The target is a nuclear transport factor 2 family protein from Actinomycetes.

Target sequence: MAGSAPPGAAEREVRAIHQRWAEETAAKDLDGLMAHVAEDVVSYEHAGPLGYRGIEEVREICRNGLAASPGPVAWDIPDLTVRVGGDLAVAWGLEHIRSTGADGSTAETWSRGTRVFERRDGGWAMVHQHLSFPLPS

Starting minibinder: MAKKKISEEELREEARKIAEDVPDGLSDDEAIAFYAEEARKYLKENPLNRPNPSEDVDPEGFAFFAIIQNADAFMEALRAKRRR

Structure prediction before any mutation:
Amino acid sequence: MAGSAPPGAAEREVRAIHQRWAEETAAKDLDGLMAHVAEDVVSYEHAGPLGYRGIEEVREICRNGLAASPGPVAWDIPDLTVRVGGDLAVAWGLEHIRSTGADGSTAETWSRGTRVFERRDGGWAMVHQHLSFPLPS
Amino acid sequence: MAKKKISEEELREEARKIAEDVPDGLSDDEAIAFYAEEARKYLKENPLNRPNPSEDVDPEGFAFFAIIQNADAFMEALRAKRRR
């Protein structure tokens, strides 16, 4: 079995989306965050209903999360894995999240994220995400 | 002396109750920030009856996501209050 090859253009593009999302979260740029989310996205979130459907529901979740952190907010996936097969890509990793409340108090946590992307007109778009915390042992 | 744990529906009802206390004149984003602070204080005194996540998960960070999940109930109640 040959060793690993450098990432292809599709993998680099999916990684760039995640880098933009980290920048856009810190800037609280909700429109930017939605630019790579598919209109027909399905999201399974850490909690709440069994699922959210459509970009407008995902936008509202993101809007609420940004507003719930009146001070600085941050999100990234420092050790992101991306796999590409044709017009589909899957990306996953541990998510690092920080938030700041109105009184200046901070919270920091890690969760797990898996995201599915489809190649569409205009580039790769997220069609699904599954976000979770582990249950206790 | 143990604090009672609340259900998911009880947290959701508390989110609705917090809407009644939102000061007049706040934007929606400011109202959500008010809700998040009140809900955070409430959860410190009234822990959710959920299995605790892995000990690697920060309790304040876990609570933050429970707060976000109930923001829709808060906003629905706030919009109803504003129409009255």
């Amino acid at each position: 079995m040959a060793g690993s090859a450098p990432p292809g253009a599709a993998e680099r593009e999916v990684r760039a989306i995640h880098q933009r999302w980290a920048e856009e979260t810190a800037a609280k740029d909700l429109d930017g965050l939605m630019a790579h989310v598919a209109e027909d996205v399905v999201s399974y979130e850490h909690a709440g209903p069994l699922g959210y459907r459509g970009i407008e529901e995902v936008r509202e979740i993101c809007r609420n999360g940004l507003a719930a952190s009146p001070g600085p907010v941050a999100w990234d996936i420092p050790d992101l894995t991306v796999r590409v097969g044709g017009d589909l890509a899957v990306a996953w990793g541990l998510e690092h999240i920080r938030s700041t409340g109105a009184d200046g108090s901070t919270a920091e946590t890690w969760s797990r994220g898996t995201r599915v992307f489809e190649r569409r007109d205009g580039g790769w778009a997220m069609v699904h995400q599954h976000l979770s915390f582990p249950l206790p042992s | 002396m143990a604090k009672k744990k609340i259900s998911e529906e009880e947290l959701r009802e508390e989110a609705r109750k917090i809407a009644e206390d939102v000061p007049d004149g706040l934007s929606d984003d400011e109202a959500i920030a008010f809700y998040a602070e009140e809900a955070r204080k409430y959860l410190k005194e009234n822990p959710l009856n959920r299995p605790n996540p892995s000990e690697d998960v920060d309790p304040e960070g876990f609570a933050f996501f429970a707060i976000i999940q109930n923001a829709d109930a808060f906003m629905e109640a706030l919009r109803a209050k504003r129409r009255r």

All structures and binding effects described here are computed predictions, not experimental findings.

## Variant 1: D29F and I68N

After D29F and I68N, the predicted affinity is lower, and the starting design remains the incumbent. On binder helix 2, phenylalanine 29 reaches target L66 and A67 but gives up the aspartate's salt bridge to target R63. On helix 3, I68 rests against target G65, which the polar asparagine only grazes. Either loss could be responsible.

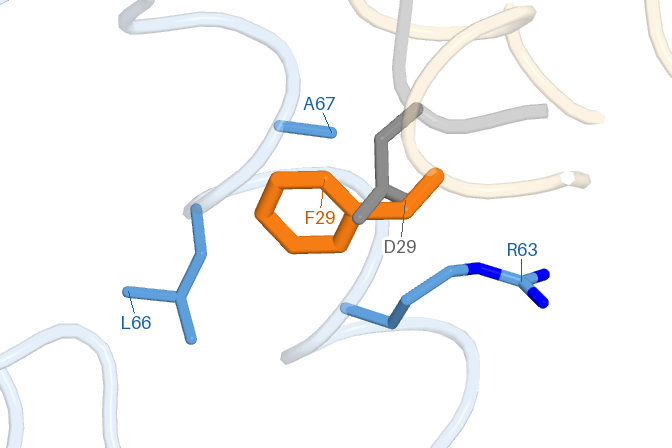
D29F near target R63, L66 and A67, with the old side chain gray, the new one orange and target residues blue. Only one of the repeated predictions is pictured each time, with dashes for its possible hydrogen bonds; a bond that most other predictions lack is treated as absent in the text.

## Variant 2: F64V

Against the target, the F64V form is predicted to perform worse than the incumbent. The ring of F64, on helix 3, lies against target A68, S69 and S99, whereas valine only brushes S99 and A107. It is probably too short to fill the space. Binder R40 also loses its salt bridge to target D103.

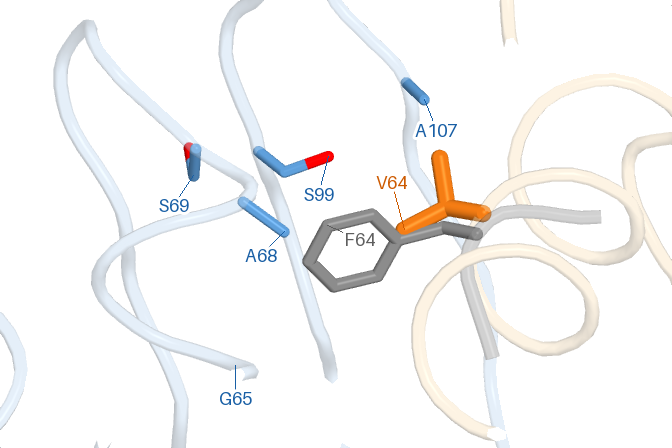
F64V among target G65, A68, S69, S99 and A107.

## Variant 3: D28E and E37R

Swapping in D28E and E37R is expected to leave binding about as good, and neither helix 2 change is kept. Glutamate 28 pairs with target R63 just as aspartate does. E37R removes a negative charge near target D103, but the arginine finds no stable partner, and binder R40 loses its bridge to D103.

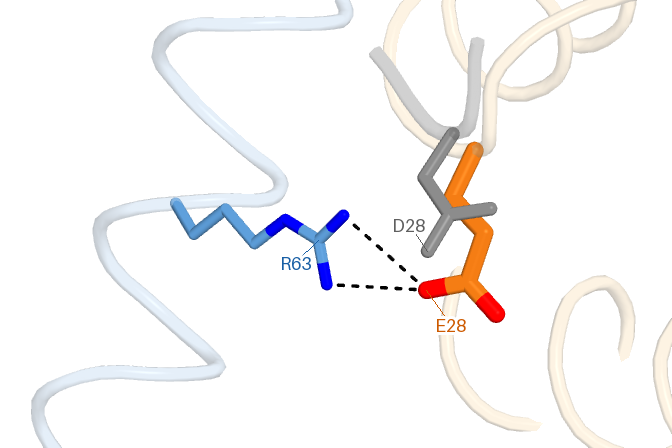
D28E beside target R63.

## Variant 4: F64N

F64N yields a binder predicted to grip the target less firmly than the incumbent. The asparagine hydrogen bonds to target S99, but the ring's packing is gone, as is the bridge from binder R40 to target D103. Together with the valine result, this suggests that the site needs a large nonpolar surface.

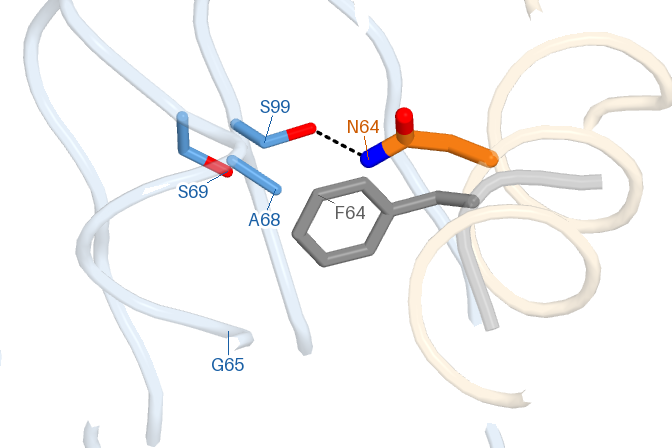
F64N with target G65, A68, S69 and S99.

## Variant 5: N52Y and A71Q

After N52Y and A71Q, the computed affinity is far lower. In the incumbent, loop residue N52 skims target P136, and A71 on helix 3 sits against target N64. The variant cannot be placed reliably on the target, so there are no new contacts to interpret. Glutamine may crowd a spot sized for alanine, but the tyrosine could also be at fault.

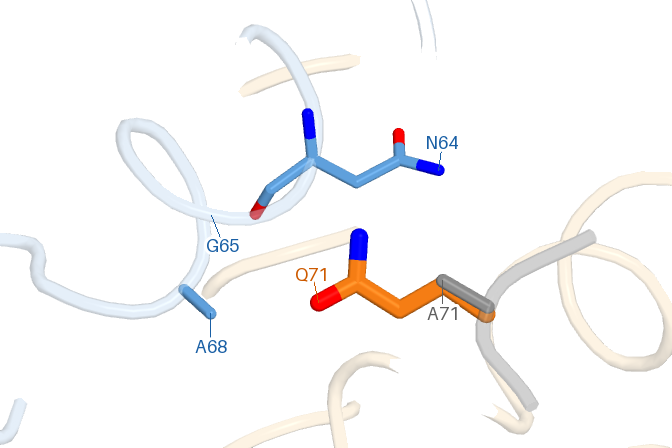
A71Q near target N64, G65 and A68.

## Variant 6: F62I

The F62I form is modelled as performing on a par with the incumbent, which stays. F62 on helix 3 leans on target F133, while isoleucine makes only glancing contact with target T109. This aromatic contact seems more dispensable than those of binder F64.

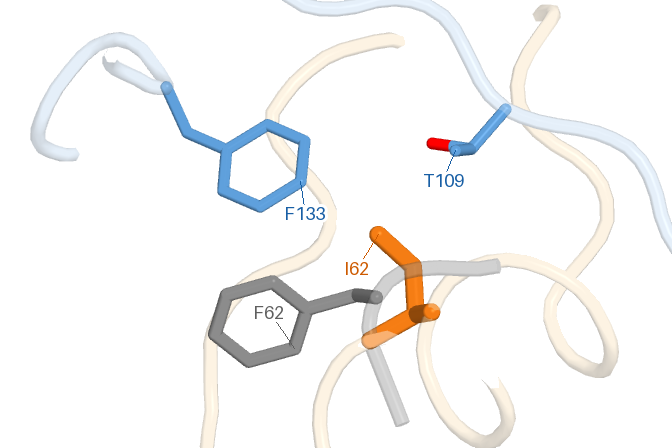
F62I with target T109 and F133.

## Variant 7: S54I and E60Y

Swapping in S54I and E60Y gives a weaker predicted binder. Loop position 54 trades a faint contact with target P134 for one with T109. Binder E60, on helix 3, grazes target A107, and its replacement holds no lasting contact. The cost may be indirect, since binder I32, R40 and F64 lose contacts with target N64, D103 and S69, respectively.

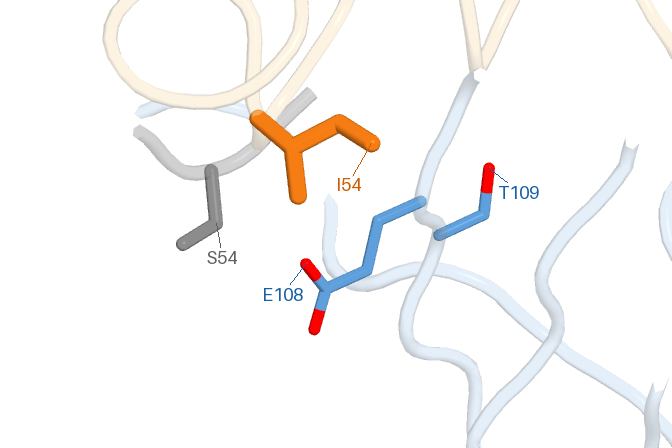
S54I near target E108 and T109, with the old binder superimposed on the new pose.

## Variant 8: D28Y

D28Y yields a binder predicted to grip more firmly, and it becomes the incumbent. The aspartate's salt bridge to target R63 gives way to a tyrosine that lies across target R63 and N64 and hydrogen bonds to N64. An exposed salt bridge competes with water and often contributes little, so covering this helix with a ring while keeping a polar contact is plausibly the better trade.

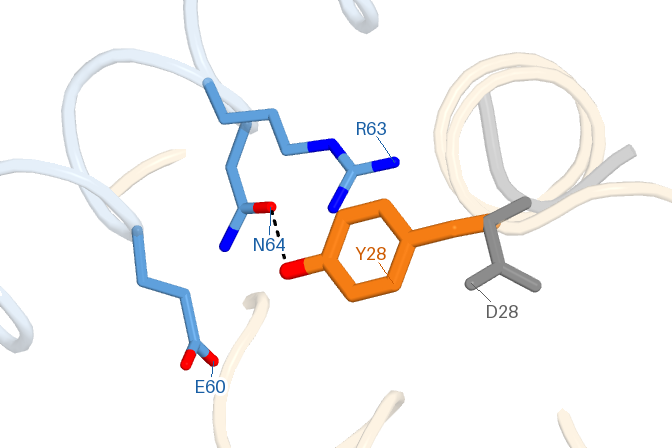
D28Y beside target E60, R63 and N64.

## Variant 9: D56R and V57G

After D56R and V57G, the modelled affinity is higher, and both loop changes join Y28 in the incumbent. Arginine 56 settles against target W110, which the aspartate hardly reaches, and its long, cationic side chain suits an indole ring. Glycine 57, like the valine, makes only light contact, but may let the loop adopt a better-fitting conformation.

Elsewhere, binder R50 gains a hydrogen bond to the backbone of target P134, and Y28 adds packing and a hydrogen bond with target E60, while binder P51 leaves target P136. This variant alone cannot divide the credit between the two changes.

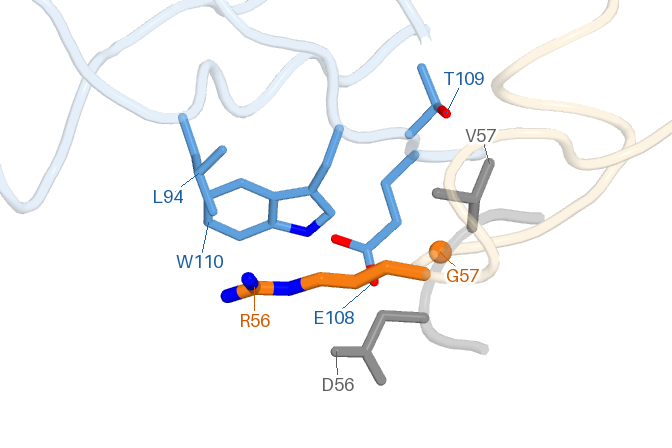
D56R and V57G with target L94, E108, T109 and W110.

## Variant 10: Y28D and G57V

The form with Y28D and G57V is predicted to perform far worse than the incumbent. Both changes restore starting residues, leaving R56 in place. Aspartate 28 recovers the bridge to target R63 but forfeits the tyrosine's packing and its hydrogen bonds to target E60 and N64. Valine 57 presses on target T109, while binder R50 and S54 lose their hydrogen bonds to the target backbone at P134 and W110. Two patches suffer at once, so both reversions may contribute.

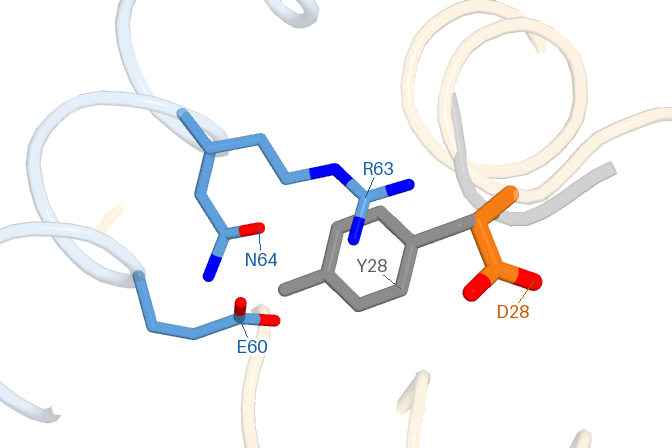
Y28D with target E60, R63 and N64.

## Variant 11: R56A

Swapping in R56A is expected to weaken binding. The alanine's backbone hydrogen bonds to target T109 and W110, but the arginine's packing against W110 is lost, and binder R50 lets go of target P134 and P136. The arginine side chain therefore appears to matter in its own right, either directly or by positioning the loop.

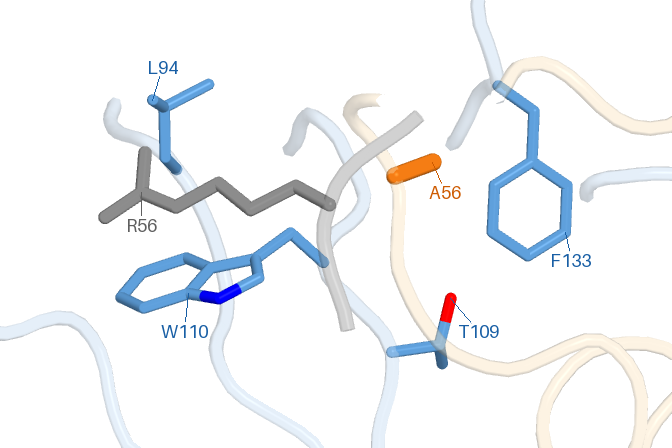
R56A among target L94, T109, W110 and F133.

## Variant 12: S54L

S54L yields a binder with a looser predicted grip than the incumbent. S54 tucks against target W110 and F133 and hydrogen bonds to the W110 backbone. Leucine is bulkier, lacks the hydroxyl and keeps no stable contact. Binder R50 also loses its hold on target P134 and P136, suggesting that the small serine helps seat the loop.

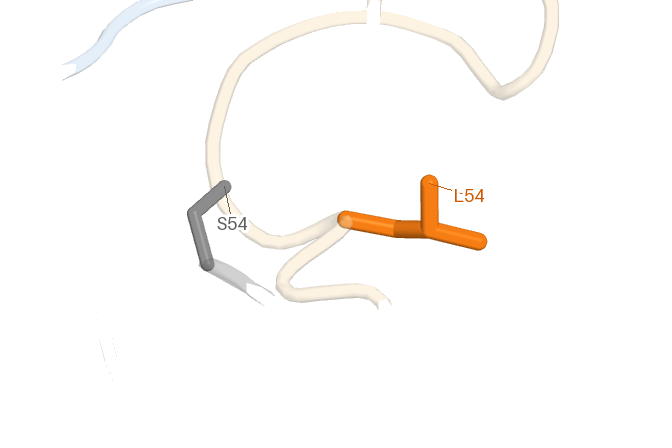
S54L, with the old binder superimposed on the new pose and no target residue close enough to draw.

## Variant 13: I32Y

After I32Y, the predicted affinity is far lower. Tyrosine on helix 2 meets the same target residues as isoleucine, N64, A67 and A68, so its own contacts do not explain the drop. However, binder Y28 loses packing with target E60 and N64, and D29 with target A67, while binder E37 now meets target A102 and approaches the like charge of D103. The larger ring may be shifting the helix on the target.

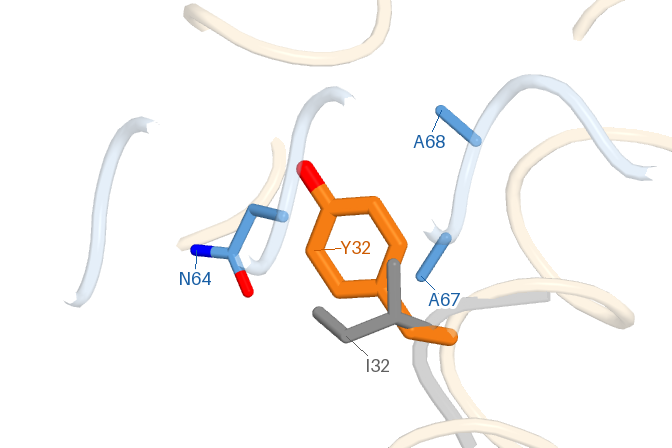
I32Y against target N64, A67 and A68.

## Variant 14: D29Q and R50A

The form with D29Q and R50A is computed to perform worse than the incumbent. Glutamine 29 still touches target A67 but has no charge to pair with R63. Alanine 50 loses the hydrogen bond to target P134 and scarcely reaches P136, and binder S54 loses its bond to target W110. New contacts elsewhere, including one from binder E8 to the backbone of target G48, apparently do not compensate. Neither change can be singled out.

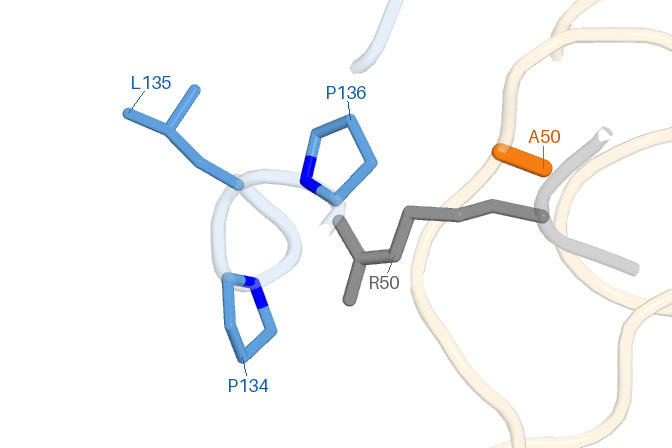
R50A near target P134, L135 and P136.

## Variant 15: Y28E

Swapping in Y28E leaves a far weaker predicted binder. Glutamate forms a salt bridge with target R63 but reproduces neither the ring's packing nor its hydrogen bonds to target E60 and N64. Because this change comes alone, it supports the view that tyrosine's broader contact is worth much more here than a charge pair.

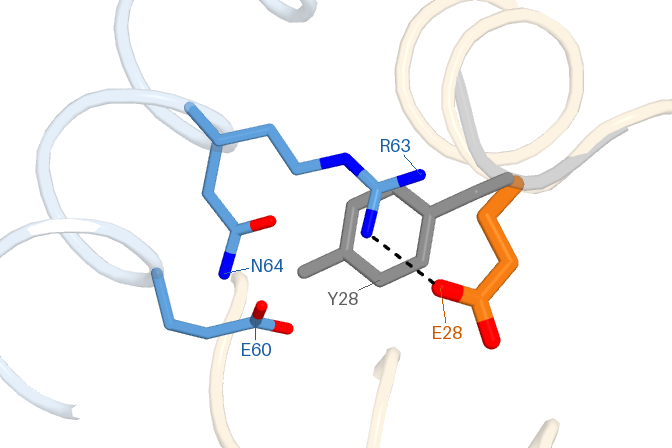
Y28E beside target E60, R63 and N64.

## Variant 16: S54K

S54K yields a binder expected to grip less firmly than the incumbent. Like leucine, lysine gives up the serine's contacts with target W110 and F133 without finding a steady replacement, and binder R50 again releases target P134 and P136. Since a nonpolar and a charged residue behave alike, the likely cause is their size or the missing hydroxyl.

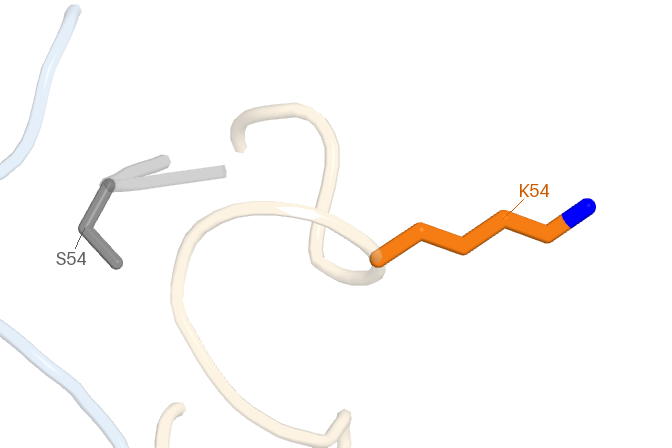
S54K, with the old binder overlaid on the new pose and no target residue near enough to show.

## What the target wants

The best design is variant 9, which carries D28Y, D56R and V57G. It is predicted to bind far better than the start, with a confidently modelled interface.

Final sequence: MAKKKISEEELREEARKIAEDVPDGLSYDEAIAFYAEEARKYLKENPLNRPNPSERGDPEGFAFFAIIQNADAFMEALRAKRRR

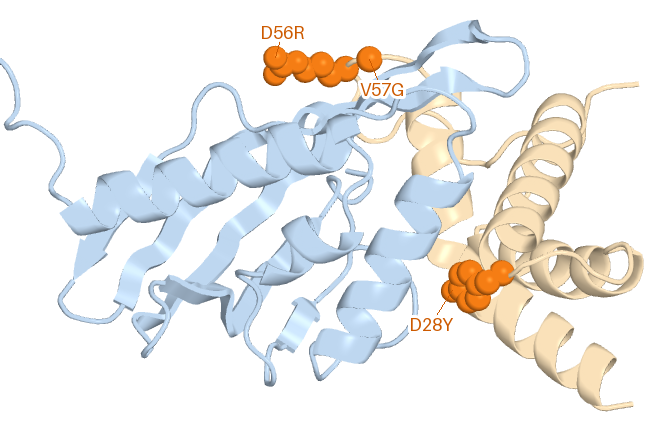
The final complex, with the target pale blue, the binder pale orange and the side chains that differ from the start as orange spheres.

Along the target helix from E60 to A68, the predictions favor close packing by side chains of suitable size. Binder position 28 does best with tyrosine, which both packs and hydrogen bonds, rather than with an acid. Position 32 strongly prefers isoleucine to tyrosine, and position 64 prefers phenylalanine to a smaller or polar residue. Keeping binder D29, I68 and A71 is prudent, although each was changed only alongside another residue.

Around target W110 and F133 to P136, the predictions favor a binder loop with a small hydrogen-bonding serine at 54 and an arginine at 56 to lie against the tryptophan. Glycine at 57 and arginine at 50 may help, but neither was tested alone. Nearby, binder position 62 tolerates isoleucine in the starting design. The main things to avoid are extra bulk at 32 or 54, and trading the rings at 28 or 64 for a lone polar interaction.